A phenylalanine on a loop, between an aspartate and a pair of glycines, is the landmark of this site on the hydrogenase 3 maturation endopeptidase HyCI from a Candidatus Bathyarchaeota archaeon. Beside it lie a strand and parts of two helices. The binder was an 81-residue minibinder. All structures and binding effects described here were predicted, and none were measured.

Target sequence: MHSFIDTLSGILSCHRRIAILGIGNELMGDDGLGVLAARRLSTVIKDNPNILVLECGTVPESFTSILLNFRPDLIMVMDAVDFGGSPGSVAIFDASILDRISISTHKPSLGIMAKYLEMNGIKVCMVVLAIQPRSVEFHSGLSEDVEKSMNLVLEYLVKMLNSKA

Starting binder: MSRRRLRIRRRPRGKLRQDLGPVLSAPGWDVLEIRQAAPDALVVELENPDGRRRLIHRFFPSAEEADAYFDRVVAAYEALR

At the start, the binder's fourth strand ran along the target's strand, with backbone hydrogen bonds from binder H57 to target I92 and from binder F59 to target V90. A binder loop covered the target's D82, the landmark F83 and I101. Each step edited the current lead, meaning the best design so far, and was compared with it.

## Step 1: F59->L

In this binder, F59->L reduced predicted binding. From the fourth strand, F59 had rested against the target's S3, F4, T7, V90, A91 and I92. With leucine, the binder could not be placed reliably, so the new contacts were unknown. Leucine is hydrophobic too, but probably lacked the breadth to span this patch between helix and strand. F59 stayed.

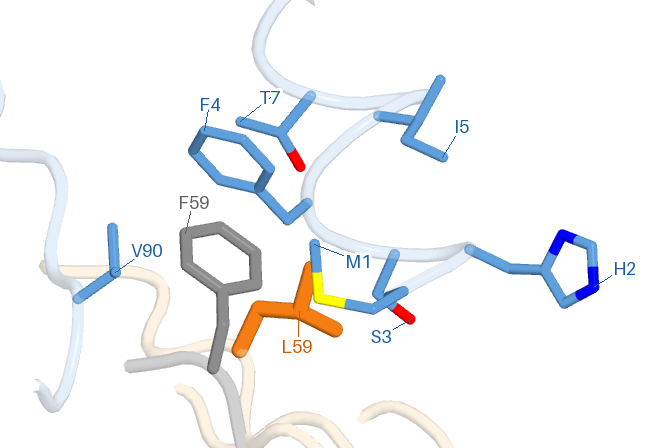
F59->L laid onto the earlier design's pose near target S3, F4, T7 and V90, with the old side chain gray, the new one orange and target residues blue. In every panel, a dashed line is a polar contact in that particular model; the discussion ignores those that don't recur across predictions.

## Step 2: R54->A and H57->T

When R54->A and H57->T were modeled together, the complex was stabilized. Both sat on the fourth strand. R54 had formed a salt bridge with target D94 and a hydrogen bond with S96 while lying against I97; alanine kept only the I97 contact. T57 preserved the backbone bond to target I92.

The lost contacts did not explain the gain, and neither edit could be credited alone. Exposed salt bridges can be worth little, since water competes for both charges. Both edits were carried forward.

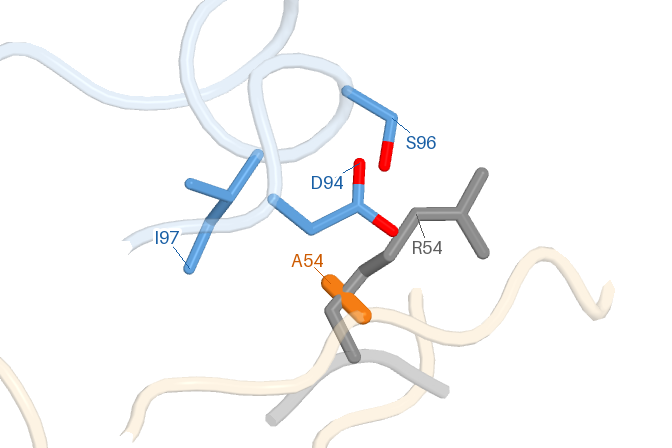
R54->A beside target D94, S96 and I97.

## Step 3: R58->F

R58->F probably made a better binder, according to the prediction. On the fourth strand, arginine had leaned on target F83, whereas phenylalanine reached both F83 and A91. An uncharged ring plausibly suited this nonpolar surface better. The binder also shifted, bringing its F60 and P61 against target S89 and moving its W29 off target R100. F58 joined the lead.

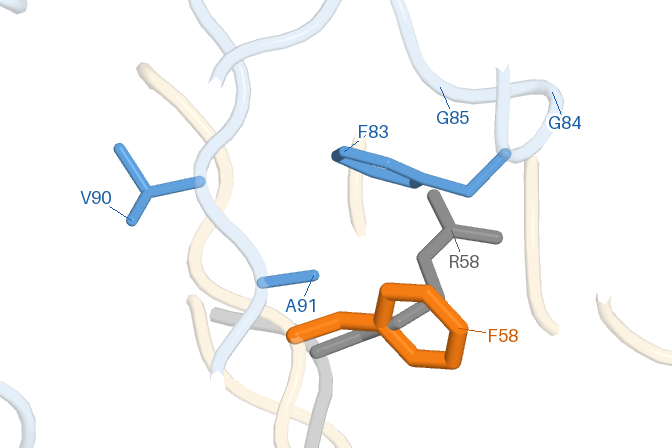
R58->F beside target F83, V90 and A91.

## Step 4: P22->A, P27->L and F58->E

Taken together, P22->A, P27->L and F58->E were a large predicted loss for binding. In the binder's loop, A22 only grazed target D82, where proline had contacted D82 and I103, while L27 gained firmer contact with target R100 and I101. E58 kept target F83 but lost A91, and the binder shifted. A carboxylate on that nonpolar surface was a likely cost, though it was not tested alone. The edits were dropped.

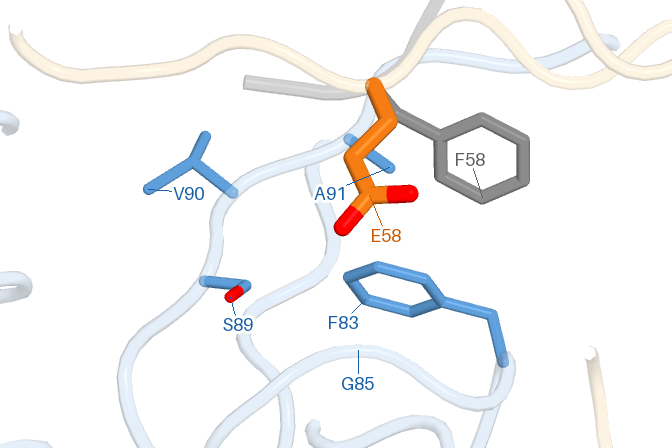
F58->E beside target F83, V90 and A91.

## Step 5: F60->Y

With F60->Y in place, the binder fell far short of the current lead in predicted binding. F60, in the loop after the fourth strand, had touched target S89. The tyrosine variant had no dependable modeled position on the target. Its added hydroxyl may have lacked room or a hydrogen-bond partner, but the contacts could not settle this. F60 was retained.

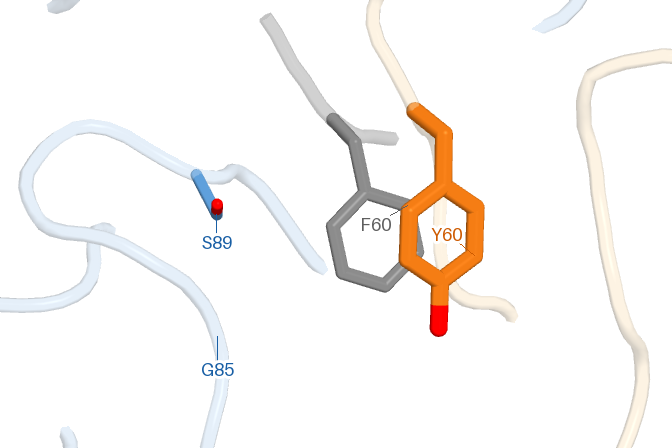
F60->Y near target G85 and S89.

## Step 6: I56->A

Benchmarked against the current lead, the I56->A variant ranked higher for predicted binding. Isoleucine on the fourth strand had pressed against target F93 and I97, which alanine only brushed. The binder's loop made up the difference: V23 traded target F83 and I101 for F93 and I97, and A26 also reached I97. The smaller side chain seemed to leave room for the loop to settle there. A56 was carried forward.

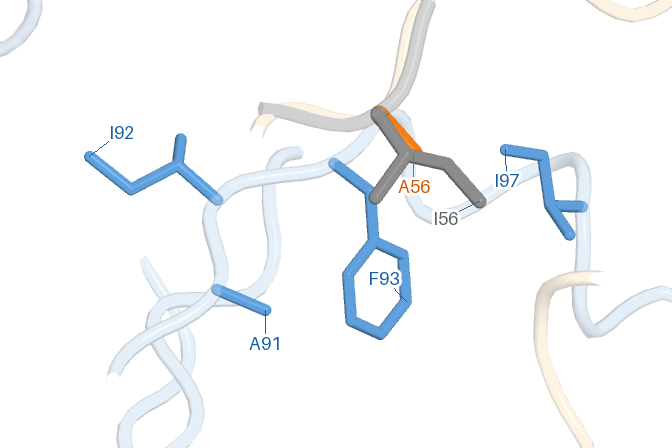
I56->A beside target I92, F93 and I97.

## Step 7: P22->G, S25->I and Q36->R

In this binder, P22->G, S25->I and Q36->R sharply reduced predicted binding. G22 lost proline's contact with target D82, and I25 made only a faint new one there. Position 36, on the second strand, had no lasting target contact before or after. The binder shifted, and its V23 and A26 left the target's F93 and I97 patch. Either loop edit could have disturbed that packing. None was kept.

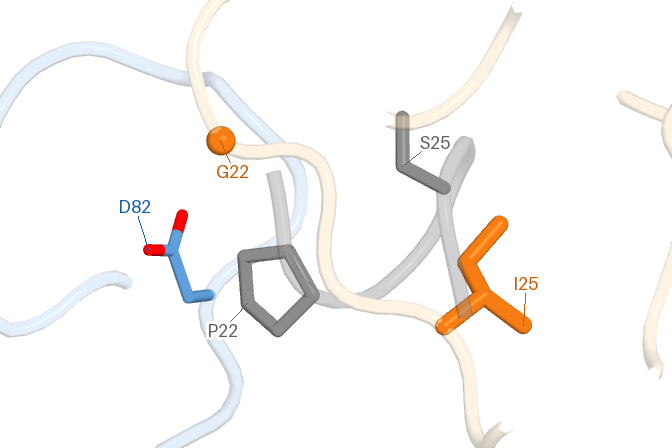
P22->G and S25->I near target D82, with the old binder laid onto the new pose.

## Step 8: S25->I

When S25->I was modeled alone, the complex was strongly destabilized. Serine had made no persistent target contact, and isoleucine merely skimmed target F93. The binder shifted, its P22 losing target D82 and its V23 losing F93 and I97. A bulky, branched side chain probably upset the loop's fit, and could have accounted for the previous loss by itself. S25 stayed.

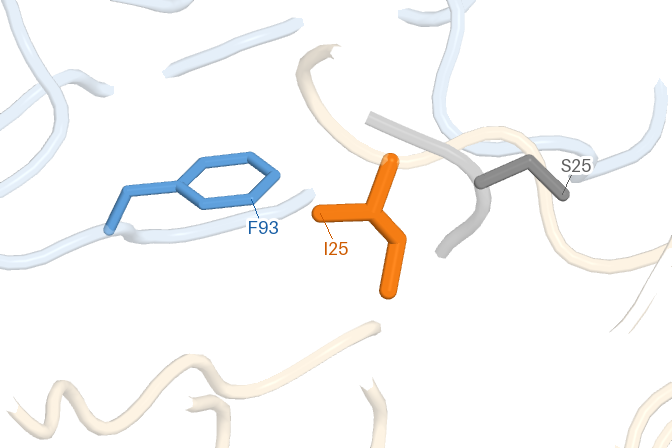
S25->I near target F93, with the old binder laid onto the new pose.

## Step 9: D19->A, I34->V and L55->R

The prediction marked D19->A, I34->V and L55->R together as probably a much worse binder. Neither loop position 19 nor second-strand position 34 held a lasting target contact in either form. R55, on the fourth strand, kept leucine's backbone bond to target D94. Yet the binder's V23 and A26 again left the target's F93 and I97 patch, suggesting an indirect effect on the loop. The lead was unchanged.

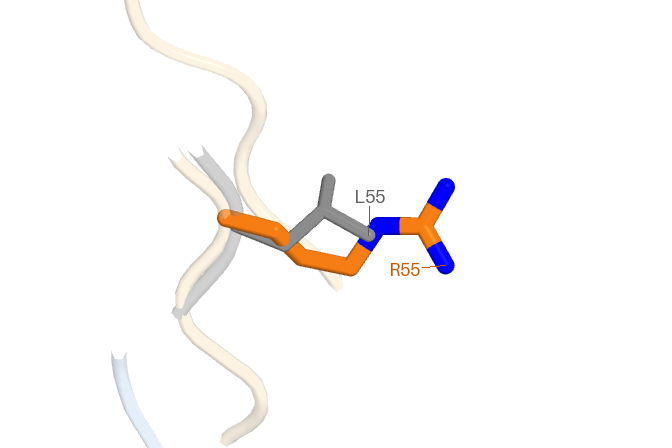
L55->R, with no target residue close enough to be drawn.

## Step 10: P22->G, L55->R and Y69->R

As a set, P22->G, L55->R and Y69->R were a heavy predicted loss for binding. G22 gave up target D82, and R55 kept the backbone bond to target D94. In the binder's helix, Y69 had hydrogen-bonded to the backbone of target F83 and lain against G84; arginine offered only a bond to the G84 backbone. Losing the ring's packing or loosening the loop with glycine could each have mattered. All were discarded.

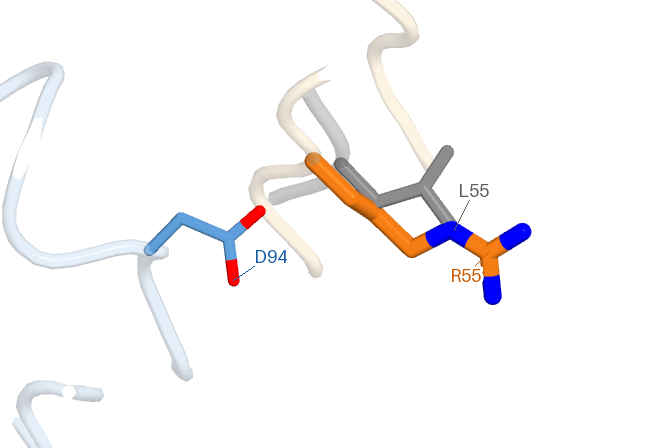
L55->R near target D94.

## Step 11: L55->R

With only L55->R in place, the binder roughly matched the current lead in predicted binding. The backbone bond to target D94 gave way to glancing contacts with I92, F93, D94 and I97, and binder V23 lost target I97. This tolerance suggested that the losses in steps 9 and 10 came from the accompanying edits or their combination with it. L55 remained.

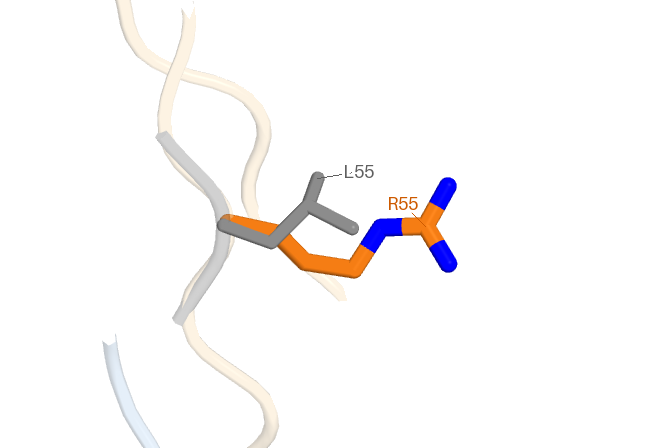
L55->R, with no target residue near enough to appear.

## Step 12: S25->I and L55->R

Against the current lead, the variant with S25->I and L55->R ranked far lower for predicted binding. I25 made just a fleeting contact with target I101, and R55 held the backbone bond to target D94. Binder V23 lost target F93, and binder W29 lost S96. Given how each edit had fared alone, I25 was the likely cause. Neither was adopted.

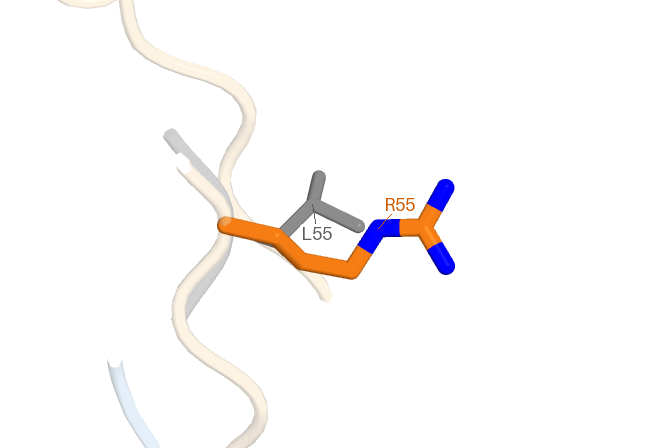
L55->R in the double variant, with no target residue within drawing range.

## Step 13: A56->M and F60->Y

In this binder, A56->M with F60->Y greatly reduced predicted binding. A56 had lightly touched target I92, F93 and I97, and F60 had done the same with target G85 and S89. The variant could not be positioned with confidence. Methionine may have crowded the loop, but Y60 had already caused a large loss alone, so little could be inferred about M56. Both were dropped.

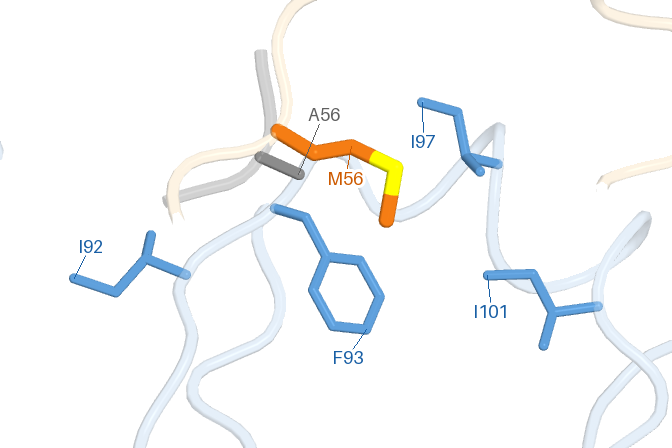
A56->M beside target I92, F93, I97 and I101.

## Step 14: G28->D

When G28->D was modeled, the complex was essentially unaffected. Glycine in the binder's loop had only grazed target R100, whereas aspartate lay against it and formed a salt bridge. Meanwhile, binder A54 and L55 lost their contacts with target D94, and binder Y69 lost its bond to F83. Those losses, or the cost of stripping water from the charges, may have offset the bridge. G28 stayed.

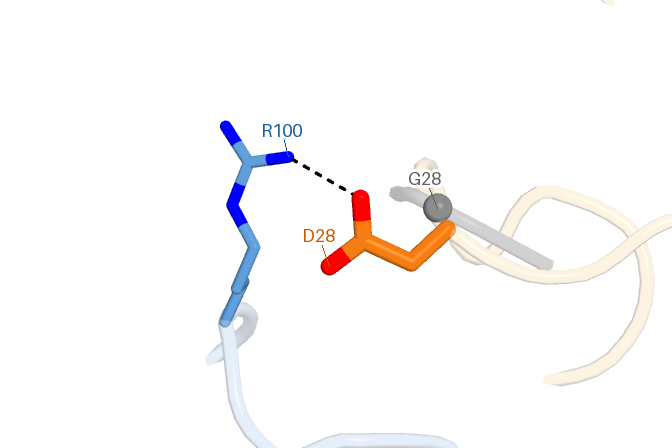
G28->D beside target R100.

## Step 15: T57->I, E65->K and R72->H

T57->I, E65->K and R72->H together probably made a worse binder, by the prediction. I57 kept the strand's backbone bond to target I92. In the binder's helix, K65 lost glutamate's hydrogen bond to target S86, and H72 lost arginine's bond to the backbone of target G84. Weaker anchoring to that target loop was a plausible cause, though no edit was isolated. None was carried forward.

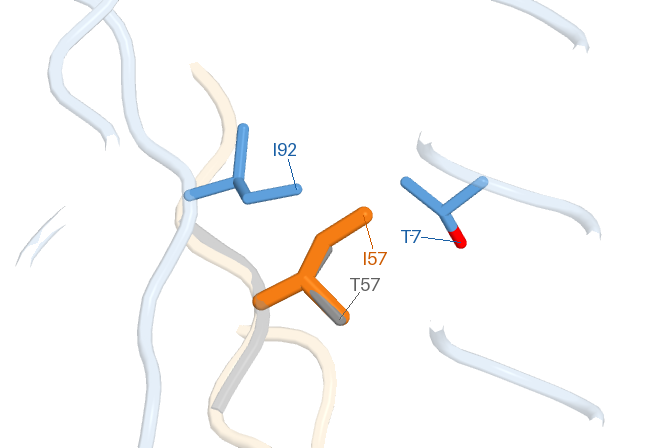
T57->I near target T7 and I92.

## Step 16: P22->A, P27->S and T57->L

Together, P22->A, P27->S and T57->L were a predicted gain for binding. Unlike proline, alanine has a backbone NH to donate, and A22 formed a backbone hydrogen bond with target D82. S27 settled against target I101, which proline had only brushed, and binder V23 regained target F83. L57 kept the backbone bond to target I92.

Removing the prolines may have let the loop fit more closely, but no single edit could take the credit. A22 had also appeared in step 4, with different partners and without this bond. All three joined the lead.

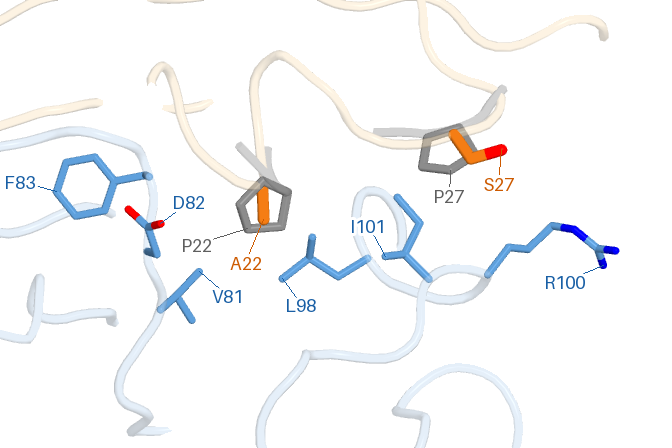
P22->A and P27->S near target D82, F83, R100 and I101.

## Step 17: G21->H and L57->Y

With G21->H and L57->Y in place, the binder underperformed the current lead in predicted binding. Y57 kept the backbone bond and added packing against target T7 and I92. In the loop, glycine had skimmed target D82, F83 and G84, while histidine skimmed only F83. Binder A22 lost its bond to target D82, and binder V23 lost F93. Replacing the flexible glycine may have strained the loop, though tyrosine could also have contributed. Both were dropped.

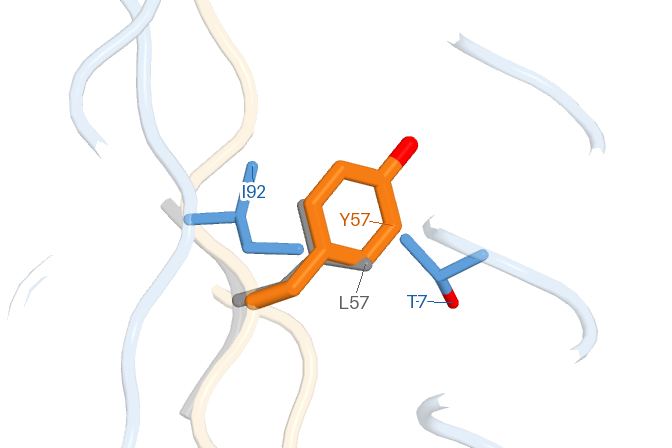
L57->Y beside target T7 and I92.

## What the target favored

The best design overall came from step 16 and carried P22->A, P27->S, R54->A, I56->A, H57->L and R58->F. It ranked far above the start for predicted binding, with a confidently modeled interface.

Final binder: MSRRRLRIRRRPRGKLRQDLGAVLSASGWDVLEIRQAAPDALVVELENPDGRRALALFFFPSAEEADAYFDRVVAAYEALR

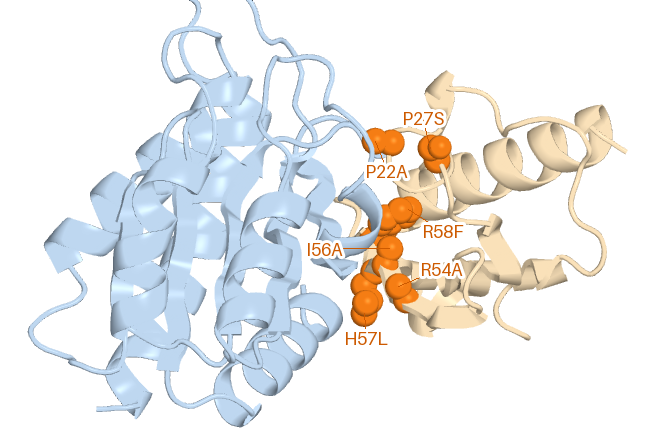
The whole final complex, with the target pale blue, the binder pale orange and side chains that differ from the start as orange spheres.

The predictions favored a binder strand paired with target V90 and I92 through the backbone of positions 59 and 57. They preferred phenylalanine at 59, against the target's F4, T7, V90 and I92, and at 58, against its F83 and A91. Alanine suited position 56, apparently leaving room for binder V23 to reach target F93. Binder W29, L46 and A54 covered target I97.

Around the target's loop, the favored design used the backbone of A22 to bond with D82, and the polar side chains of E65, Y69 and R72 to hold S86, F83 and G84. The predictions argued against leucine at binder position 59, tyrosine at 60 and isoleucine at 25, and less directly against glycine at 22 and an acid at 58. A salt bridge to target D94 appeared dispensable and one to R100 brought no predicted gain, so close nonpolar packing and backbone hydrogen bonds looked more useful here than added charge pairs.